The surface this antibody Fv covers on its target, an acetyl-CoA carboxylase sequence from Lactobacillaceae (possibly a single domain), is mostly loops, flanked by pieces of helix and strand. It mixes hydrophobic side chains with polar and positively charged ones.

Target: MKTAVQHVDVMEERINHYFKPHIRARYQIQIVNDKFDHSFNFFFLYKMGNENTRSIPIRVIKDYDWVYFEKIVRELHRRVNFTLRFTGFTGEIWQSNGKMIPRYM

Starting design: VH: EVQLVQSGAEVKKPGASVKVSCKASGYTFTFDAMHWVRQAPGQGLEWIGGIILKDGKTFYRRKFQGRVTMTADTSTSTVYMELSSLRSEDTAVYYCARSFPILFTLGYWGQGTLVTVSS VL: DVQVTQSPSSLSASVGDRVTITCRSSESLQDSDGVIYLSWYLHKPGKAPQLLIYEGSNRVSGVPDRFSGSGSGTDFTLTISSLQPEDFATYYCQQSYDLPLTFGQGTKVEIK

In silico complex, binder last:
Amino acid sequence: MKTAVQHVDVMEERINHYFKPHIRARYQIQIVNDKFDHSFNFFFLYKMGNENTRSIPIRVIKDYDWVYFEKIVRELHRRVNFTLRFTGFTGEIWQSNGKMIPRYM
Amino acid sequence: EVQLVQSGAEVKKPGASVKVSCKASGYTFTFDAMHWVRQAPGQGLEWIGGIILKDGKTFYRRKFQGRVTMTADTSTSTVYMELSSLRSEDTAVYYCARSFPILFTLGYWGQGTLVTVSS
Amino acid sequence: DVQVTQSPSSLSASVGDRVTITCRSSESLQDSDGVIYLSWYLHKPGKAPQLLIYEGSNRVSGVPDRFSGSGSGTDFTLTISSLQPEDFATYYCQQSYDLPLTFGQGTKVEIK
């Protein structure tokens, strides 16, 4: 089983491959709670001006452990300053403090 | 929390160069930009340029092109701005500012470095 | 170059007053998706500038609700709904639609 650091290392490498800095570029990480497959799916989203948003899959976490998931998100948030967008987490909470996972972080 | 700590005040003569450092403490963000902005006495904020931390790609305001060099040392989380051929009009407080939440919005700022150019 | 011009250059106000600062751009700062490339900063002498508003209207986390940004196209407004003692400062708008990044000339908000 990979550590949170090892997962985020892979994400960073994938992001780095596609990252293209531009004056009107916007970047997000979309994190999807796939309740049917019991996985957490991570996507690098980027948009350059009038172009459609590009969605690049960067990691799938198949270990559906919510403590483990929180460690991964915390490490990711420490590494990147992109907005994190949470999809499928309505009503879900952080295990560390019981607070609700926001739609954007 | 991201903090940016700049090097100390400098006094220079016209024609000299100055190199200001800006060290990020806490996290190192690879997909960010560091910008430099100055404020001359009694004046507003003036953007000088920026550097993309991933690859060192730079963007300079045209009036500084040829006199300014920005570099980054990602191993120490430090960015440098060197301004050459100094004139009295370059007397200003120089700020570094890290991008947030997008590359060209200045979310985190250093404390400023006063550079005084006098004969 | 895209220029932004603030109005007024200075103003005097009392605690509790509603303050409105305008920023006008020489070119539209809005893309075809409606995204606005304008930010607002607060700056006190001897302190680092502070980002208040990005993308026209989005408050940075920790910025009080009394600060609001609005506008579109070329005309933008920063509003402070009830001025507090810590709000006496110089305010700048900044466009990020095109390089070079440019700031307005600043609006100094002083105690009446």

The structures and binding changes here are all computed, not measured. Numbering runs sequentially along each chain. Binder residues are labelled heavy or light, and all others belong to the target. Each trial is compared with the parent, the best design so far.

Does heavy proline 101 to arginine help or harm binding?

Prediction: It helps, and the mutation is kept. The proline, in CDR-H3, only grazes target Asn81. Arginine makes a backbone-to-backbone hydrogen bond with Asn81, and both packs against and hydrogen bonds to Thr83. Proline has no backbone NH to donate, so the gain may come from the main chain as well as the longer side chain.

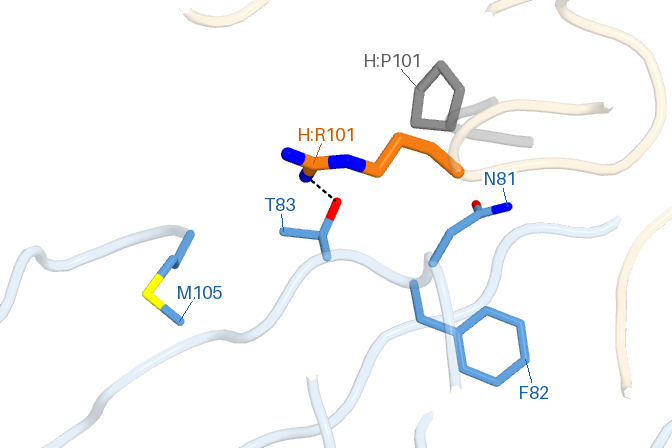
Heavy proline 101 to arginine near target Asn81 and Thr83, with the old side chain gray, the new one orange and target residues blue. Dashes in these pictures mark polar contacts in a single prediction; the text goes by what most predictions agree on, which may be fewer bonds.

Does a variant combining heavy lysine 54 to valine, heavy arginine 101 to glycine and light aspartate 33 to glutamine bind more tightly than the parent?

Prediction: No, binding is weaker. Valine touches Phe19 but loses lysine's hydrogen bonds to the backbone of Asn16 and Phe19. Glycine gives up the bonds to Asn81 and Thr83. Glutamine trades salt bridges with Arg26 and Lys47 for hydrogen bonds to Asn50 and Asn52. Any of these losses could be responsible.

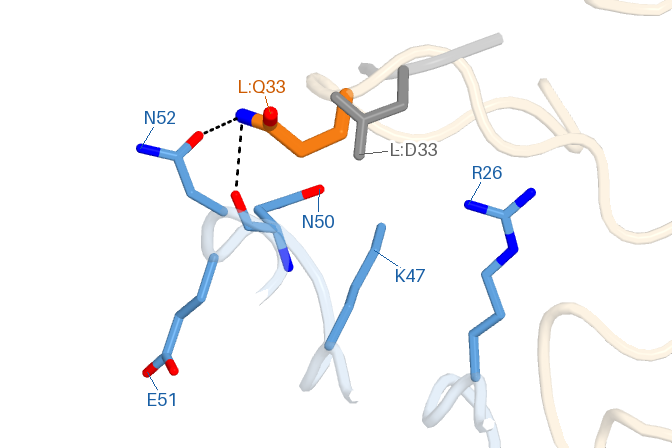
Light aspartate 33 to glutamine, with target Arg26, Lys47, Asn50 and Asn52.

Suppose we mutate heavy isoleucine 102 to serine. Would the design become a poorer binder?

Prediction: No, about as good as before, so the parent stays. Isoleucine rests against Arg26, while the smaller serine just brushes Ala25. That packing seems dispensable here.

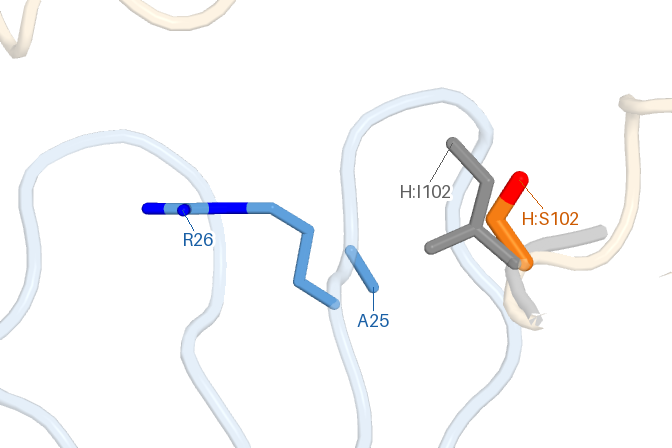
Heavy isoleucine 102 to serine, beside target Ala25 and Arg26.

Which binds more tightly, the parent or a variant with heavy phenylalanine 31 to arginine, heavy lysine 54 to arginine and heavy phenylalanine 104 to tryptophan?

Prediction: The parent, by a wide margin. Heavy Phe31 in CDR-H1 nestles among Glu12, Ile15, Asn16, Phe19, Val80 and Phe82. Arginine there hydrogen bonds to Asn16 but loses Glu12, Val80 and Phe82. Heavy Arg54 keeps lysine's backbone bonds without its packing, and heavy Trp104 adds bonds to the backbone of His22 and Ile23. A charge in a largely hydrophobic patch is a plausible cause, though the three mutations cannot be separated.

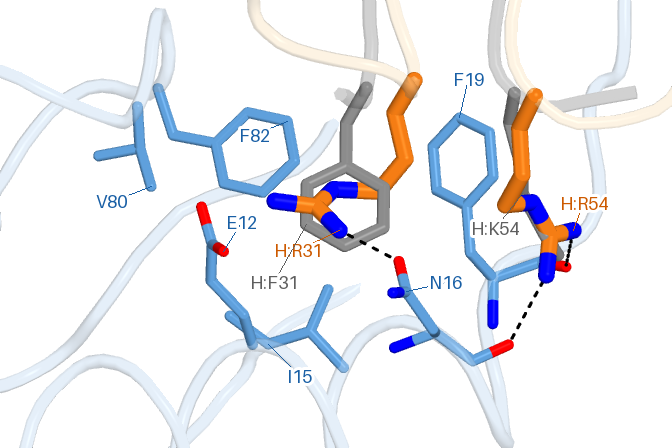
Heavy phenylalanine 31 and lysine 54, each to arginine, with target Ile15, Asn16, Phe19 and Phe82.

Could light aspartate 33 to tryptophan give the binder a tighter hold?

Prediction: No, a looser one. This CDR-L1 tryptophan lies against Lys47, Asn50, Glu51 and Asn52 and bonds to the target backbone, but cannot replace aspartate's salt bridges to Arg26 and Lys47. Light Glu55 and light Asp31 pick up those partners, apparently without making up the difference. Charge seems to matter more here than contact area.

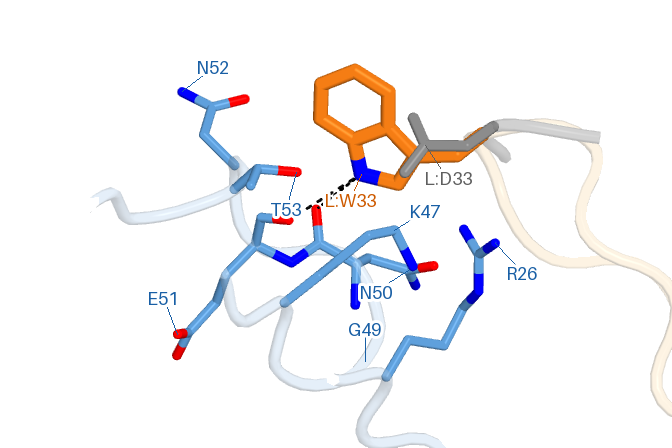
Light aspartate 33 to tryptophan, with target Arg26, Lys47, Asn50 and Glu51.

Is heavy aspartate 32 to leucine a help or a hindrance to binding?

Prediction: Neither, really. The aspartate hydrogen bonds to Asn81 in the starting design but hardly reaches it in the current parent. Leucine is just as peripheral and is not kept.

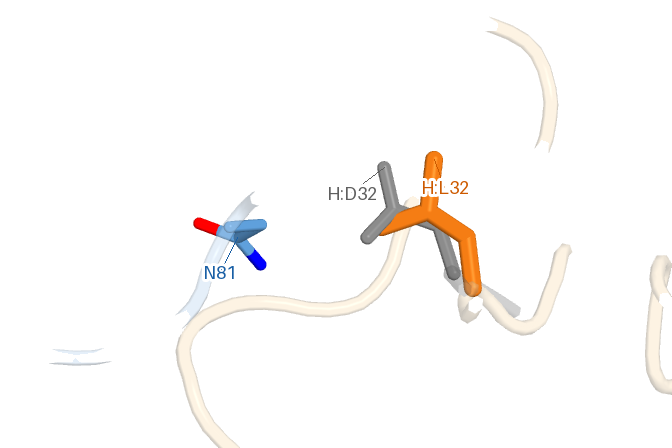
Heavy aspartate 32 to leucine, near target Asn81.

Does light aspartate 98 to arginine make the design bind more tightly than the parent?

Prediction: No, binding is essentially unchanged, and the parent stays. This CDR-L3 mutation replaces a salt bridge to Arg24 with two positive charges side by side, which ought to be costly. A new bridge from light Glu55 to Arg26 may compensate, or the original pair may contribute little.

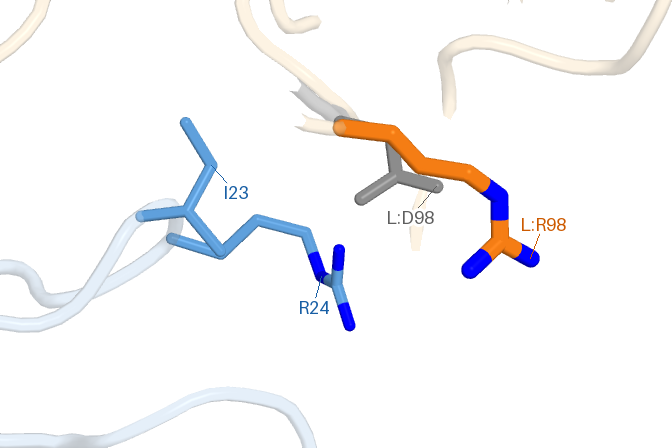
Light aspartate 98 to arginine, beside target Ile23 and Arg24.

Suppose the mutation is heavy phenylalanine 31 to tyrosine. Would that make a poorer binder?

Prediction: Yes, a poorer one. Tyrosine keeps most of the ring's packing and adds hydrogen bonds to Asn16 and the Glu12 backbone, so the contacts alone do not explain the drop. Perhaps burying a hydroxyl costs more than those bonds repay, which would fit the earlier variant with arginine here.

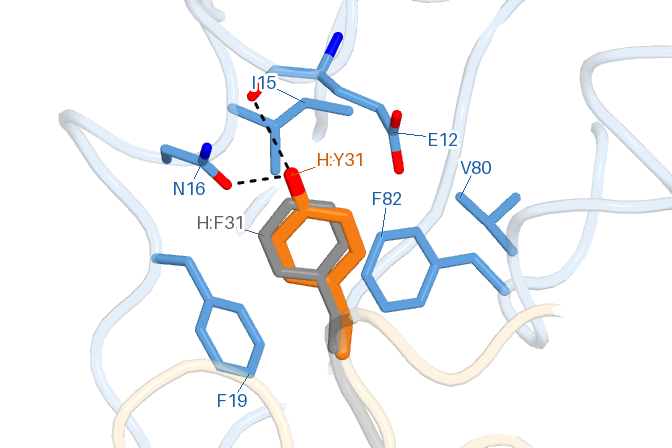
Heavy phenylalanine 31 to tyrosine, among target Glu12, Ile15, Asn16, Phe19, Val80 and Phe82.

Compare heavy aspartate 32 to glutamine with the parent: which binds more tightly?

Prediction: Neither; they look equivalent, and aspartate stays. Glutamine, like leucine, only skims Asn81. Elsewhere, heavy Phe29 gains packing against Arg78 and Arg79 while heavy Lys54 and heavy Arg101 lose some of theirs, with no evident net effect.

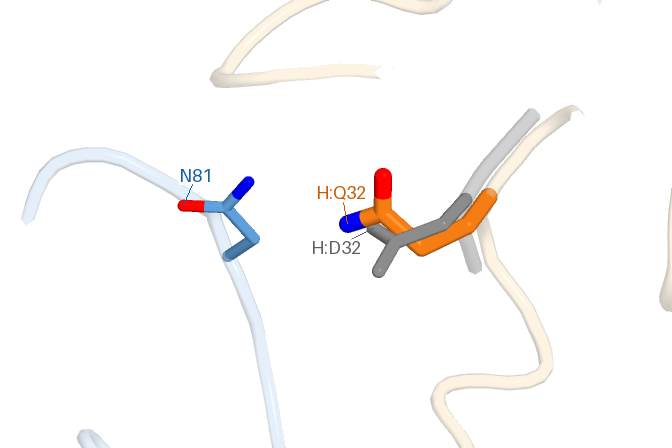
Heavy aspartate 32 to glutamine, near target Asn81.

Could light tyrosine 37 to glutamate tighten the hold on the target?

Prediction: No, the hold loosens. The CDR-L1 tyrosine leans on Arg24 and hydrogen bonds to its backbone. Glutamate still touches Arg24 and gains a salt bridge to Arg26, but loses the backbone bond. The ring and its hydroxyl appear to be worth more than another charge pair.

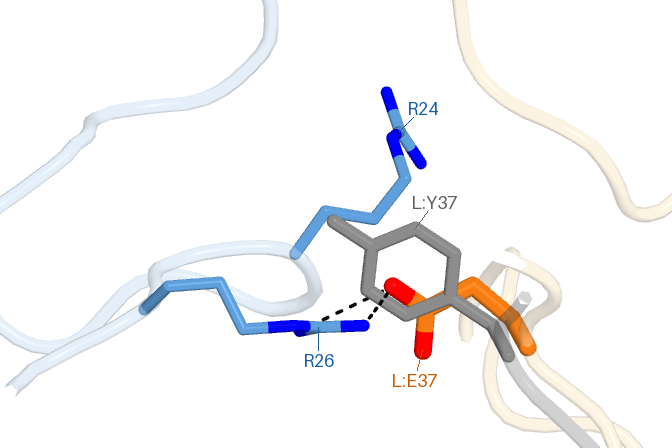
Light tyrosine 37 to glutamate, with target Arg24 and Arg26.

Does light serine 32 to alanine help or harm binding?

Prediction: Neither, so serine stays. Removing the hydroxyl removes a hydrogen bond to Asn50. Such bonds often add little, because water can satisfy the same groups.

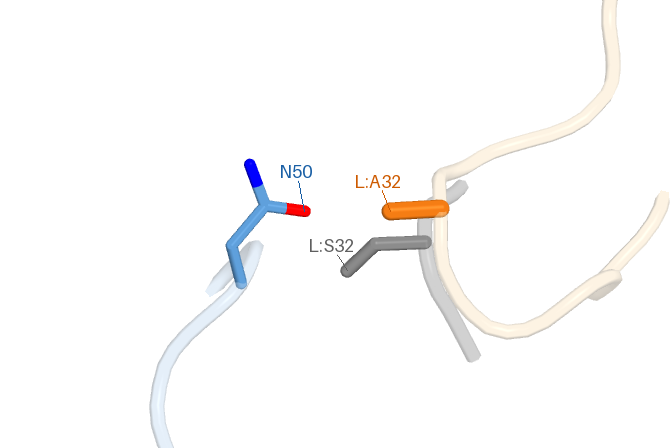
Light serine 32 to alanine, beside target Asn50.

With heavy phenylalanine 29 to proline, heavy phenylalanine 100 to tyrosine and heavy phenylalanine 104 to arginine, does the variant bind more tightly than the parent?

Prediction: Yes, it binds more tightly, and all three mutations carry forward. Heavy Pro29 settles against Asn81, whereas the parent's phenylalanine has no consistent contact. Heavy Tyr100, like its predecessor, scarcely meets Asn81. Heavy Arg104 keeps the packing against Ile23 and adds a hydrogen bond to its backbone.

The pose also shifts. Heavy Tyr27 reaches Arg79, heavy Thr30 meets Asn16, and heavy Phe31 leaves Glu12, Asn16 and Val80 while gaining Lys20. No single mutation can take the credit.

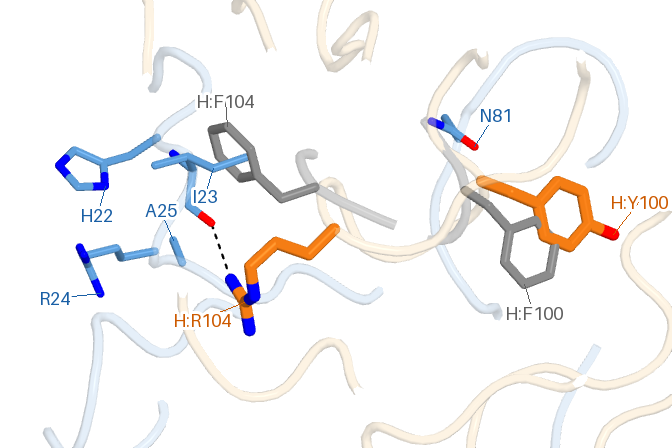
Heavy phenylalanine 104 to arginine and heavy phenylalanine 100 to tyrosine, with target His22, Ile23 and Asn81.

Suppose heavy isoleucine 102 to serine is made in this new parent. Would it become a poorer binder?

Prediction: No, a better one, and serine is kept. It gives up the packing against Arg26 and makes only glancing contact with Asn81. Next door, however, heavy Arg101 gains hydrogen bonds to the backbone of His77 and Thr83, plus packing against Thr83. In the shifted pose, a smaller neighbour may let that arginine settle in, which could explain why the same mutation is neutral in the earlier parent.

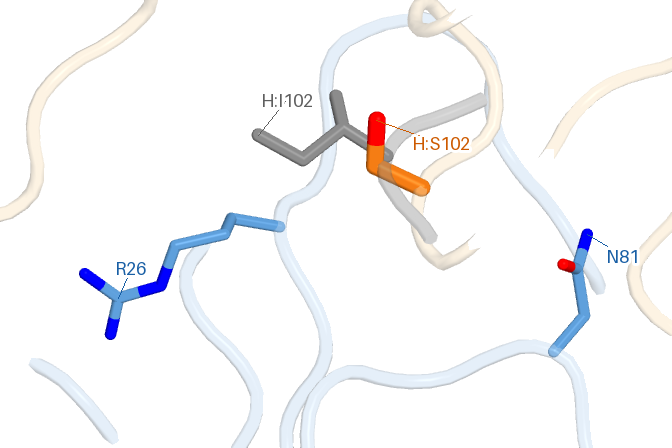
Heavy isoleucine 102 to serine, with target Arg26 and Asn81.

Which holds the target more tightly, the parent or the variant with heavy serine 99 to aspartate?

Prediction: The parent does. Serine hydrogen bonds to Asn81, and aspartate still does so through its backbone. Nearby, though, heavy Arg101 loses its bonds and packing with His77. The larger, charged side chain may rearrange CDR-H3 in a way that new contacts elsewhere do not offset.

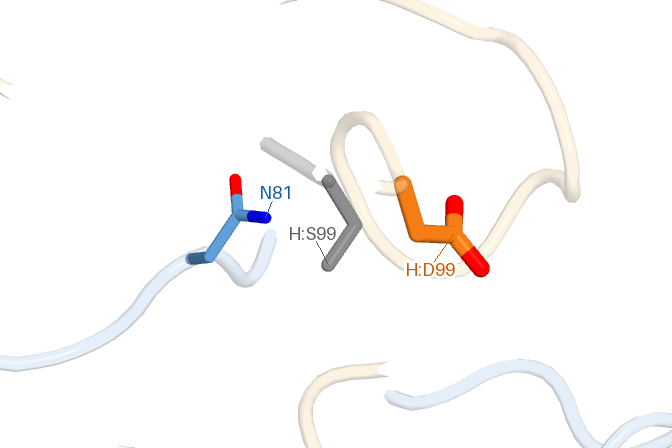
Heavy serine 99 to aspartate, beside target Asn81.

Could heavy arginine 104 to tyrosine give a tighter hold?

Prediction: No, a far looser one. Tyrosine still lies against Ile23 but loses the bond to its backbone. The pose shifts, with heavy Ile52 and heavy Phe59 leaving Ile23 and heavy Lys54 leaving Pro21. Arginine therefore seems to anchor the binder on this loop. Tryptophan also reaches that backbone in the earlier triple mutant, so the bond alone is no guarantee.

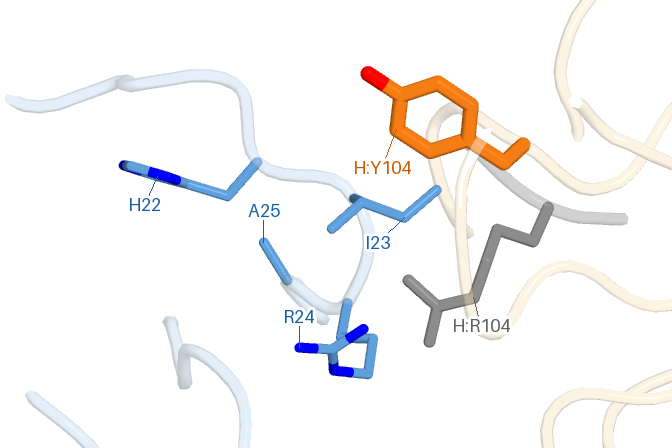
Heavy arginine 104 to tyrosine, with target His22, Ile23, Arg24 and Ala25.

The best design overall carries five mutations, all in the heavy chain: phenylalanine 29 to proline, phenylalanine 100 to tyrosine, proline 101 to arginine, isoleucine 102 to serine and phenylalanine 104 to arginine. It is predicted to bind far better than the starting design, and its interface is modelled with confidence.

Final design: VH: EVQLVQSGAEVKKPGASVKVSCKASGYTPTFDAMHWVRQAPGQGLEWIGGIILKDGKTFYRRKFQGRVTMTADTSTSTVYMELSSLRSEDTAVYYCARSYRSLRTLGYWGQGTLVTVSS VL: DVQVTQSPSSLSASVGDRVTITCRSSESLQDSDGVIYLSWYLHKPGKAPQLLIYEGSNRVSGVPDRFSGSGSGTDFTLTISSLQPEDFATYYCQQSYDLPLTFGQGTKVEIK

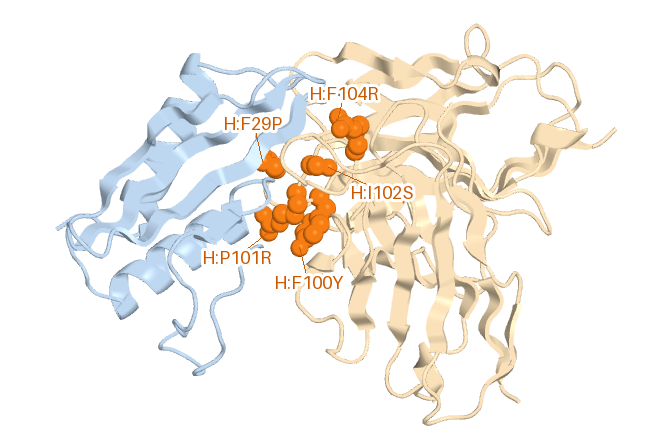
The whole final complex, with the target pale blue, the binder pale orange and side chains that differ from the start as orange spheres.

For this target, the predictions favor a CDR-H3 that hydrogen bonds to the target backbone: arginine at heavy 101 for His77, Val80 and Thr83, and arginine at heavy 104 for Ile23. Small serines suit heavy 99 and, in the final pose, heavy 102. Heavy 31 prefers a plain hydrophobic ring against Ile15, Phe19 and Phe82. Facing the basic patch of Arg24, Arg26 and Lys47, the models favor aspartate at light 33 and tyrosine at light 37.

Heavy 32, light 32 and light 98 tolerate the substitutions tried. The changes to avoid, by these predictions, are polar groups at heavy 31, an acid at heavy 99 or light 37, loss of the negative charge at light 33, and tyrosine in place of arginine at heavy 104.